A binder to this site on a class I SAM-dependent methyltransferase from Streptomyces faces a mixed surface: a helix, a strand and a proline-rich loop, with arginines nearby. It has to cover nonpolar groups without leaving polar ones stripped of water and unpaired.

Target sequence: MSLFESAAVDYARHRPGIPDEVVRLLAGVLEGIDRPVLLDLGAGTGQVPAALVPAMPRIARVDLVDADEGMLREAAARLPSLPSAGTIAFHTMPAEEFTTPHAGYRNRRRIIT

Starting antibody Fv: VH: QVQLQQSDAELVKPGASVKISCKASGYYNYETPMHWAKQKPEQGLEWIGYILPSLKLEKYNEKFKGKATLTADKSSSTAYMQLNSLTSEDSAVYFCKRYDGDHWGQGTTLTVSS VL: DIQMTQSPASLSVSVGETVTITCRASENINKNLAWYQQKQGKSPQLLVYAASILEDGVPSRFSGSGSGTQYSLKINSLQSEDFGSYYCQHHGRKPPTFGGGTRLEIK

Predicted structure:
Amino acid sequence: MSLFESAAVDYARHRPGIPDEVVRLLAGVLEGIDRPVLLDLGAGTGQVPAALVPAMPRIARVDLVDADEGMLREAAARLPSLPSAGTIAFHTMPAEEFTTPHAGYRNRRRIIT
Amino acid sequence: QVQLQQSDAELVKPGASVKISCKASGYYNYETPMHWAKQKPEQGLEWIGYILPSLKLEKYNEKFKGKATLTADKSSSTAYMQLNSLTSEDSAVYFCKRYDGDHWGQGTTLTVSS
Amino acid sequence: DIQMTQSPASLSVSVGETVTITCRASENINKNLAWYQQKQGKSPQLLVYAASILEDGVPSRFSGSGSGTQYSLKINSLQSEDFGSYYCQHHGRKPPTFGGGTRLEIK
């Protein structure tokens, strides 16, 4: 993952929601990446994946991690329908305790937020 | 690998209720939703809703609110859909589906006949 | 809700022919579109997602294309196992909906 992609993802984590211009930049940079995986650590109410998933239909998997069950419940209610081939999962735990699922992350590019 | 086994076909009278089950074998991940769909031969497929047991959340297609109720039993790895106040319009094949892979149940045929 | 208009409703074709099935969305769905195959008496199976990406194990004679509101599934050199029904489905910000289906009869 490029330095630009890491910086954009970190910026989105610290804001409620993600600006449209950042979404467009990520979609453009990731256009050539096959089946990227989105990991949203400290997902809150899910504004990052709610913006990115519809803009990037190639996303194969989304994992939302937050210690607050109420935040994840609100995120699940906000999120769009899942991609047909994709997986979206909600993990109520501290971010430092999350370990990536083996099969869903093997040989795939990651977007970590 | 997850396999989804649905309950047997049902023949019921109008006005009754029915509860269709969908049992997962293998790893059942409660962090991912279980979806349900309805299929009539002439009308194709319709999405009913999903249940996400880890967050105690159900989401319904507006068309099916009041008709369908989704529940799950974690101890038996089984999701359920109850259909109420049945009419002939509810006669269809019903599927459960998971998206961690392309996993569908085999379908449950419901026939509502007077 | 997004309406998916699928055409044709049915086709009668011979083994070896090439078929194109189309799907129109009532609004821009930005390639958030899947295609399913369903053989009689069986559950649907995913063929294509994100408009053009083949699911693993799907023969290369299947291909999806399109953008915006217009999408197509193409089947080159039909095989006898390809008969059945085909459905498009959008996915994205709104509740998923399916096209009305295309029944493919091989005779």

Binder residues carry HC (heavy chain) or LC (light chain), numbered sequentially along each chain; residues without a prefix belong to the target. Every structure and binding outcome here is computed, with no measured affinity behind it. Each candidate is compared with the template, the best design so far.

## Candidate 1

HC L55->G and HC L57->A shorten CDR-H2 leucines that rest on L72 and F90, and on A76, respectively. LC Y49->E replaces a framework hydrogen-bond partner of R35. Predicted binding is sharply reduced, and no reliable pose emerges. Lost nonpolar surface is a plausible cause, though the mutations cannot be separated.

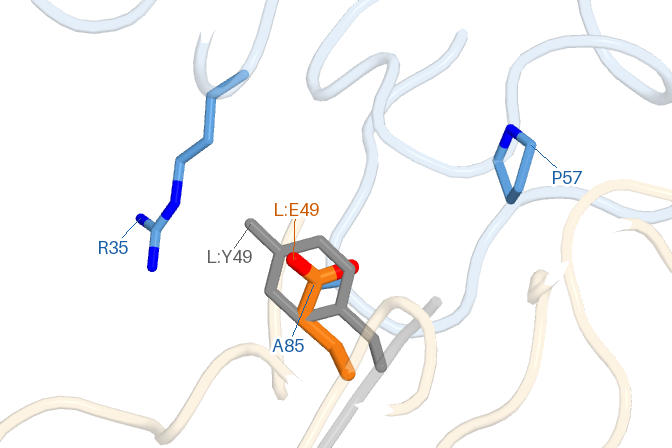
LC Y49->E overlaid on the template pose near R35, P57 and A85, with the old side chain gray, the new orange and the target blue. Dashes in these pictures mark polar contacts in a single prediction; a bond that most other predictions lack is treated as absent in the text.

## Candidate 2

HC P33->Y replaces a CDR-H1 proline that only grazes I88. The mutation is predicted to be beneficial and enters the template. The tyrosine hydrogen-bonds to the A76 backbone and packs against A76 and F90, probably helping by bridging helix and strand. The pose shifts, giving up LC hydrogen bonds to P54 and R35.

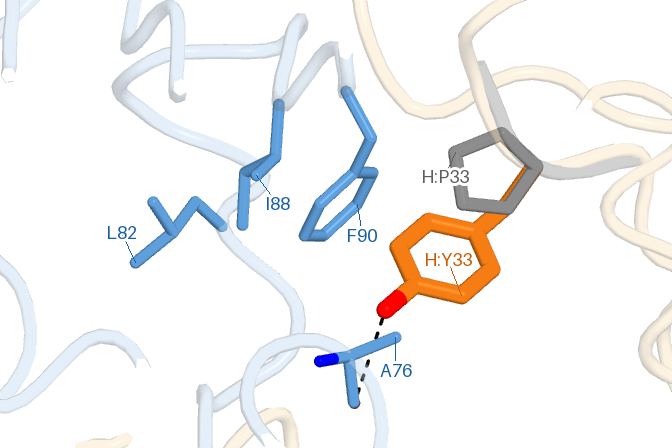
HC P33->Y with A76, L82, I88 and F90.

## Candidate 3

HC E31->I changes a residue paired backbone to backbone with F90, HC L52->H one that packs on F90, and LC I53->F one against P57 and R58. Together they are predicted to be strongly deleterious. The model finds no dependable pose, leaving the cause unclear.

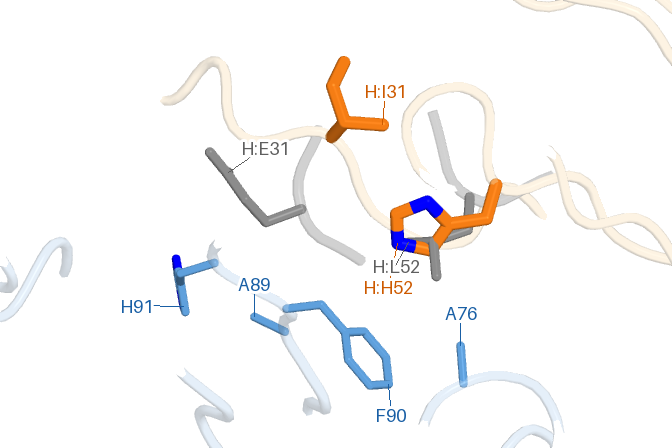
HC E31->I and HC L52->H with A76, A89, F90 and H91.

## Candidate 4

HC T32->H removes a CDR-H1 hydrogen bond donor or acceptor paired with the I88 backbone. Predicted binding is reduced. Histidine lies against T87 and A89 without that bond, suggesting that packing is a poor substitute for satisfying the strand's backbone.

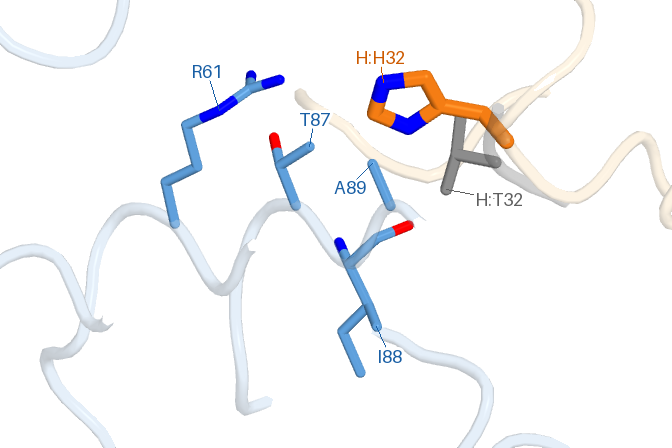
HC T32->H with R61, T87, I88 and A89.

## Candidate 5

HC T32->Y revisits that position, alongside HC Y28->H, which has no stable contact to lose, and HC L57->D, where leucine covers R73 and A76. Predicted binding falls steeply. HC Y32 reaches R61 but abandons the I88 bond, HC D57 loses touch with the target, and HC Y33 loses its A76 bond. These losses probably add up.

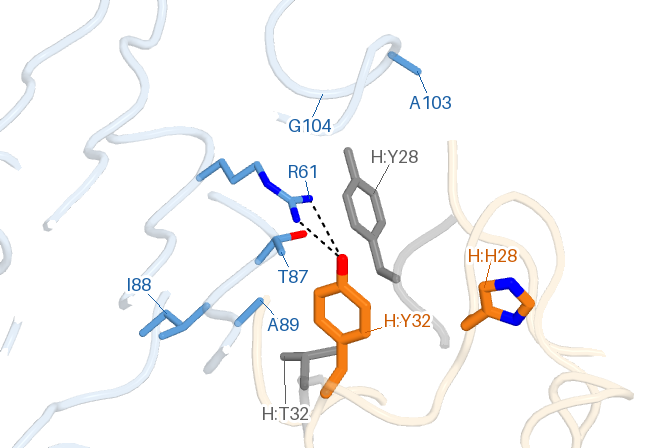
HC T32->Y and HC Y28->H with R61, T87, I88 and A89.

## Candidate 6

HC S54->N alters a CDR-H2 serine at the fringe of F90. Predicted binding is unchanged, so the template stands. Asparagine merely brushes E69, apparently exchanging one marginal contact for another.

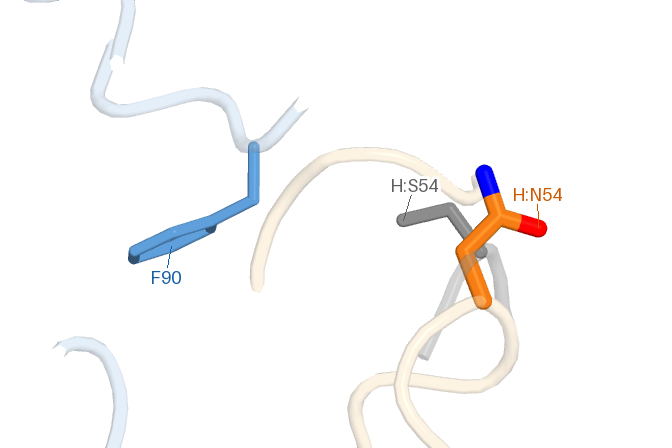
HC S54->N beside F90.

## Candidate 7

HC Y33->Q replaces the ring spanning A76 and F90, HC S54->A the serine near F90, and HC L55->F the leucine on L72 and F90. The set is predicted to be deleterious. HC F55 spreads along the helix, but HC Q33 hardly engages the target, and backbone bonds to F90 and I88 disappear. Extra helix contact seems not to repay those losses.

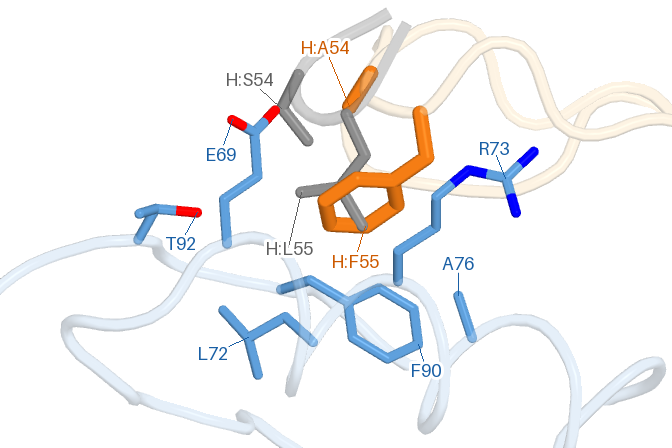
HC L55->F and HC S54->A with E69, L72, R73, A76 and F90.

## Candidate 8

HC Y27->F alters a residue grazing R61, HC L52->Y one on F90, and LC H91->Y one on P83. The predicted effect is neutral. HC Y52 bonds to the F90 backbone while HC E31 lets go of it, and LC Y91 adds contact with S81. Gains and losses may cancel.

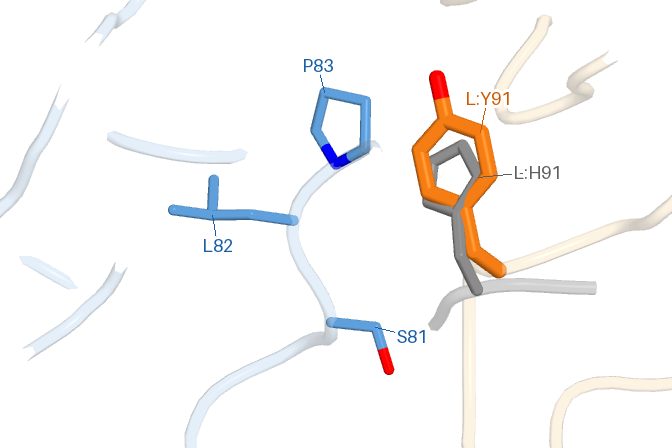
LC H91->Y with S81, L82 and P83.

## Candidate 9

HC S54->L and HC G101->L enlarge residues that skim F90 and G86, respectively; LC N32->Y replaces one now without lasting contact. Predicted binding is improved, and all three carry forward. HC L54 packs against F90 and T92, HC L101 covers A85, and LC Y32 lies along S81 to P83, bonding to the S81 backbone. Filling loosely occupied space probably helps, though no mutation can claim the gain alone.

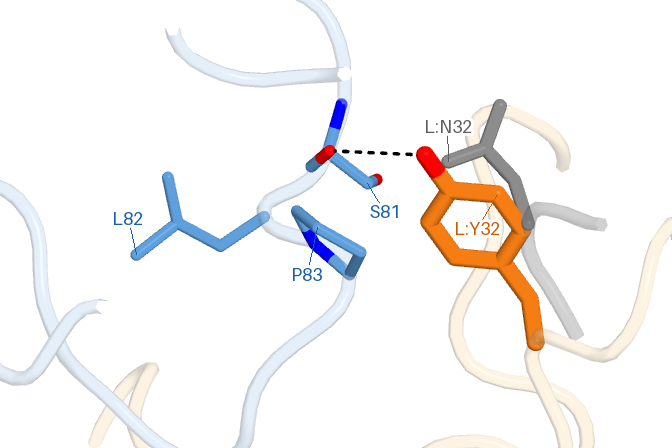
LC N32->Y with S81, L82 and P83.

## Candidate 10

HC L52->V trims a contact with F90. HC Y99->D replaces a CDR-H3 ring that bonds to the L82 backbone and touches L82, T87 and I88, while LC K94->L changes a residue with no persistent contact. The trio is predicted to be beneficial and becomes the template. HC V52 still meets F90, HC D99 takes over the I88 backbone bond from HC T32, and HC R98 now bonds to T87. This rearranged polar network may explain the gain.

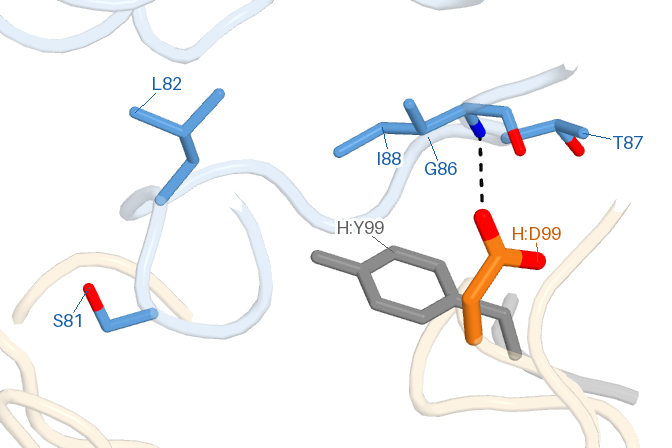
HC Y99->D with S81, L82, G86, T87 and I88.

## Candidate 11

HC E31->I changes the backbone partner of F90, HC D100->G removes a side chain on G86, and LC P96->W enlarges a residue not steadily engaged. Predicted binding is unchanged and the template stays. HC I31 keeps the pairing and touches A89, and LC W96 reaches S81. The added packing may offset the lost bond between HC R98 and T87.

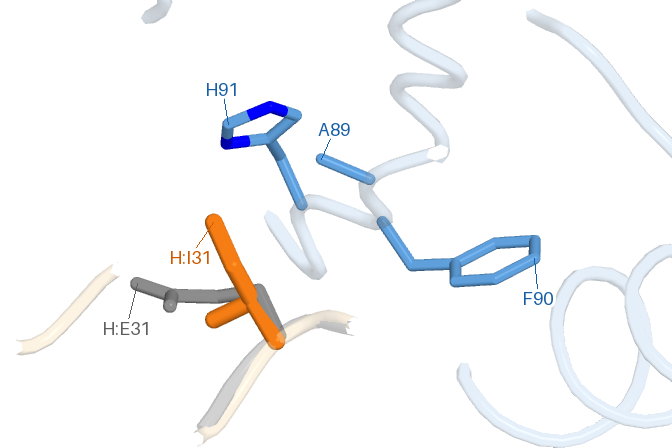
HC E31->I with A89, F90 and H91.

## Candidate 12

HC D99->L replaces the residue bonded to I88, HC D100->N the one on G86, and LC Y49->K the ring over S84 and A85. This combination is predicted to be deleterious. HC L99 packs on I88 without bonding, HC R98 releases T87, and LC K49 sits near R35. Charge repulsion and a disturbed polar network are both likely contributors.

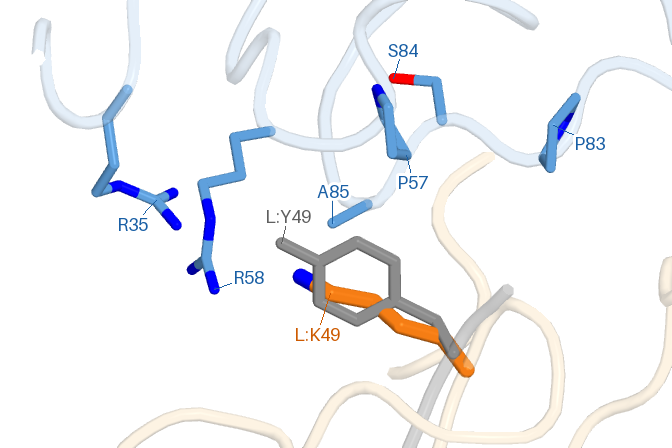
LC Y49->K with R35, P57, R58, S84 and A85.

## Candidate 13

HC E31->I is tried alone at the position paired with F90. Predicted binding is greatly reduced. The backbone pairing survives, and although HC R98 loses T87, that also happens in neutral candidate 11. The contacts do not explain so large a drop.

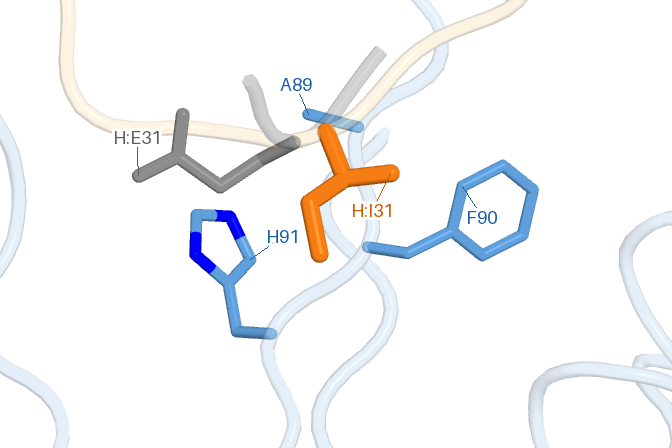
HC E31->I with A89, F90 and H91.

## Candidate 14

HC Y33->R replaces the ring now touching A76, P80, I88 and F90. HC Y50->G strips a side chain from P80, and LC G92->P stiffens CDR-L3 near S81. The predicted effect is severely deleterious, with no trustworthy pose. Removing neighboring aromatic rings may leave this nonpolar patch uncovered.

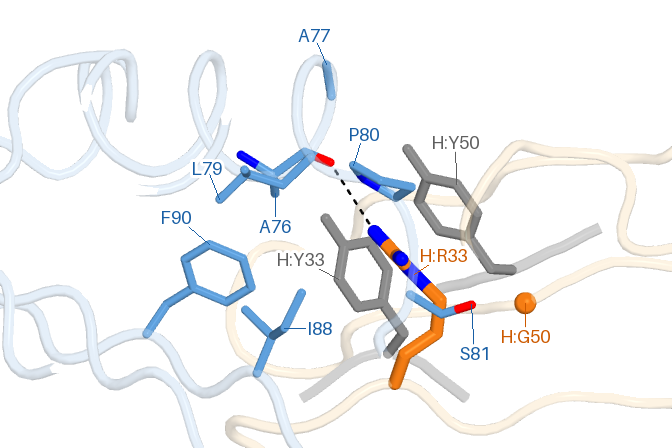
HC Y33->R and HC Y50->G with A76, P80, I88 and F90.

## Candidate 15

LC P96->W, on its own, replaces a CDR-L3 proline lacking regular target contact. It is predicted to be neutral and is not retained. Tryptophan reaches S81, but covering a small polar residue probably offers little.

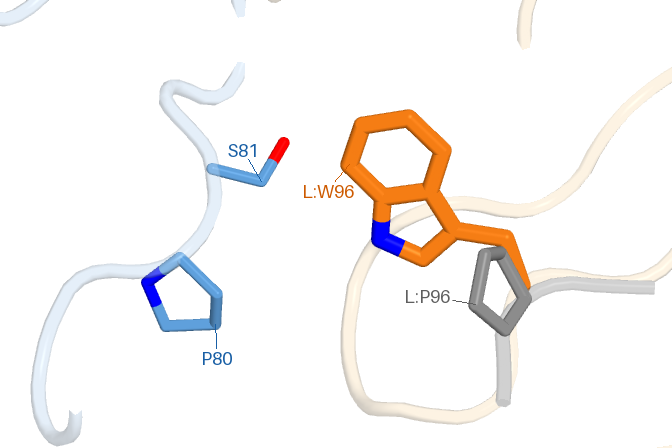
LC P96->W with P80 and S81.

## Candidate 16

HC Y33->W enlarges the ring between A76 and F90, HC L54->F the leucine on F90, and LC Y32->W the ring on P83. Predicted binding is reduced. HC W33 keeps the A76 bond and adds L79, and LC W32 adds P54, yet HC F54 and HC V52 both leave F90. The larger rings may crowd the fit.

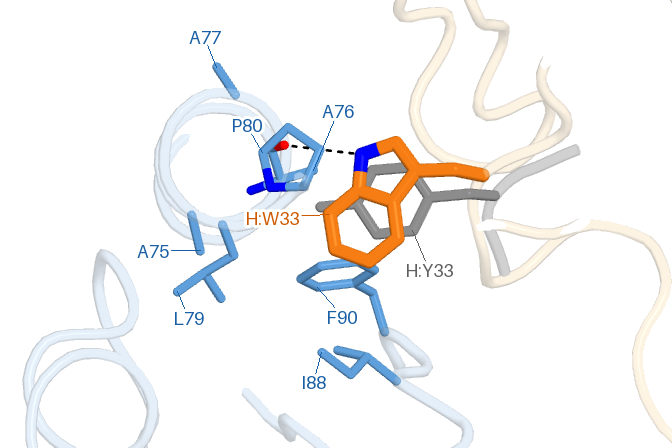
HC Y33->W with A76, L79, P80, I88 and F90.

## Candidate 17

LC H91->Y alone replaces a histidine that now bonds to the S81 backbone as well as touching P83. The mutation is predicted to be strongly deleterious. Tyrosine packs on L82 and P83 without that bond, and HC R98 and HC D99 lose T87. The histidine makes no such bond in the template for candidate 8, which may explain the tolerance there.

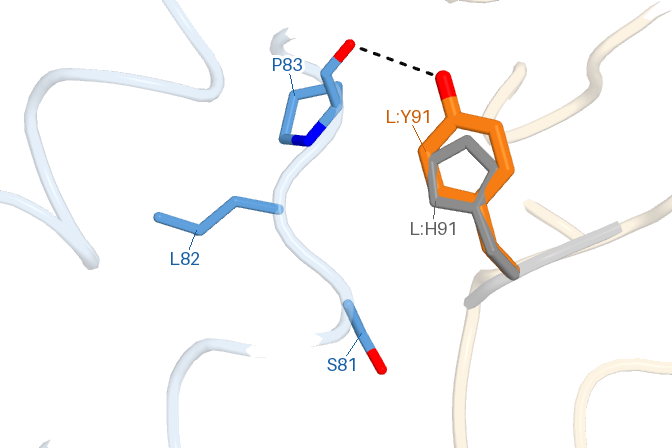
LC H91->Y with S81, L82 and P83.

## Candidate 18

LC H91->Y again replaces the partner of S81, joined by HC E31->T at the F90 pairing and HC L54->M at the F90 packing site. Predicted binding is reduced. HC T31 preserves the pairing, HC M54 only skims F90, and LC Y91 bonds to the P83 backbone instead. That substitute bond may soften the loss.

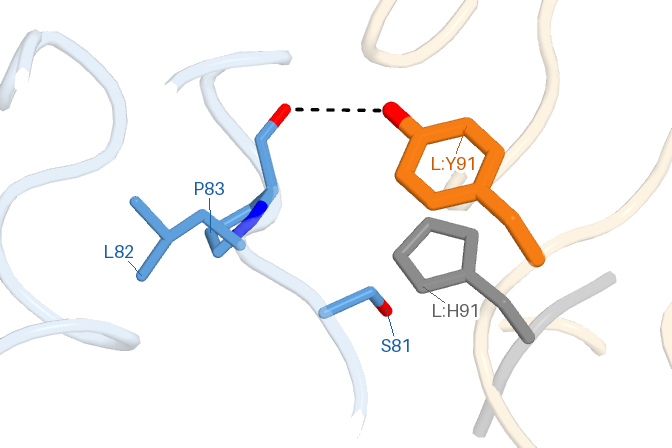
LC H91->Y with S81, L82 and P83.

## What the target asks of a binder

Candidate 10 is the best design, with a confidently modelled interface and predicted binding far better than the start. It carries HC P33->Y, HC L52->V, HC S54->L, HC Y99->D, HC G101->L, LC N32->Y and LC K94->L.

Final sequence: VH: QVQLQQSDAELVKPGASVKISCKASGYYNYETYMHWAKQKPEQGLEWIGYIVPLLKLEKYNEKFKGKATLTADKSSSTAYMQLNSLTSEDSAVYFCKRDDLDHWGQGTTLTVSS VL: DIQMTQSPASLSVSVGETVTITCRASENINKYLAWYQQKQGKSPQLLVYAASILEDGVPSRFSGSGSGTQYSLKINSLQSEDFGSYYCQHHGRLPPTFGGGTRLEIK

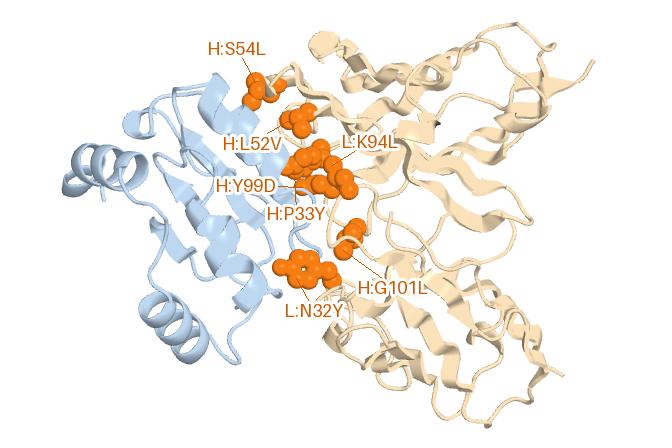
The whole final complex, with the target pale blue, the binder pale orange and side chains that differ from the start as orange spheres.

The predictions favor a nonpolar cover over F90 and the adjacent helix. HC Y33, the only individually demonstrated gain, supplies both a ring and a bond to the A76 backbone. Aliphatic HC V52, HC L54, HC L55 and HC L57 complete the cover.

Along the strand, they favor keeping HC E31, paired with F90, a small HC T32, and the polar HC R98 and HC D99 at T87 and I88. On the loop, they favor LC H91 bonded to S81, LC Y32 on P83, and HC L101 and LC Y49 over A85, with acidic LC D56 facing R35.

They disfavor stripping side chains from the nonpolar cover, placing positive charge beside R35, and trading backbone hydrogen bonds for bulk. Much of this evidence comes from grouped mutations, and a substitution tolerated in one setting can be costly in another.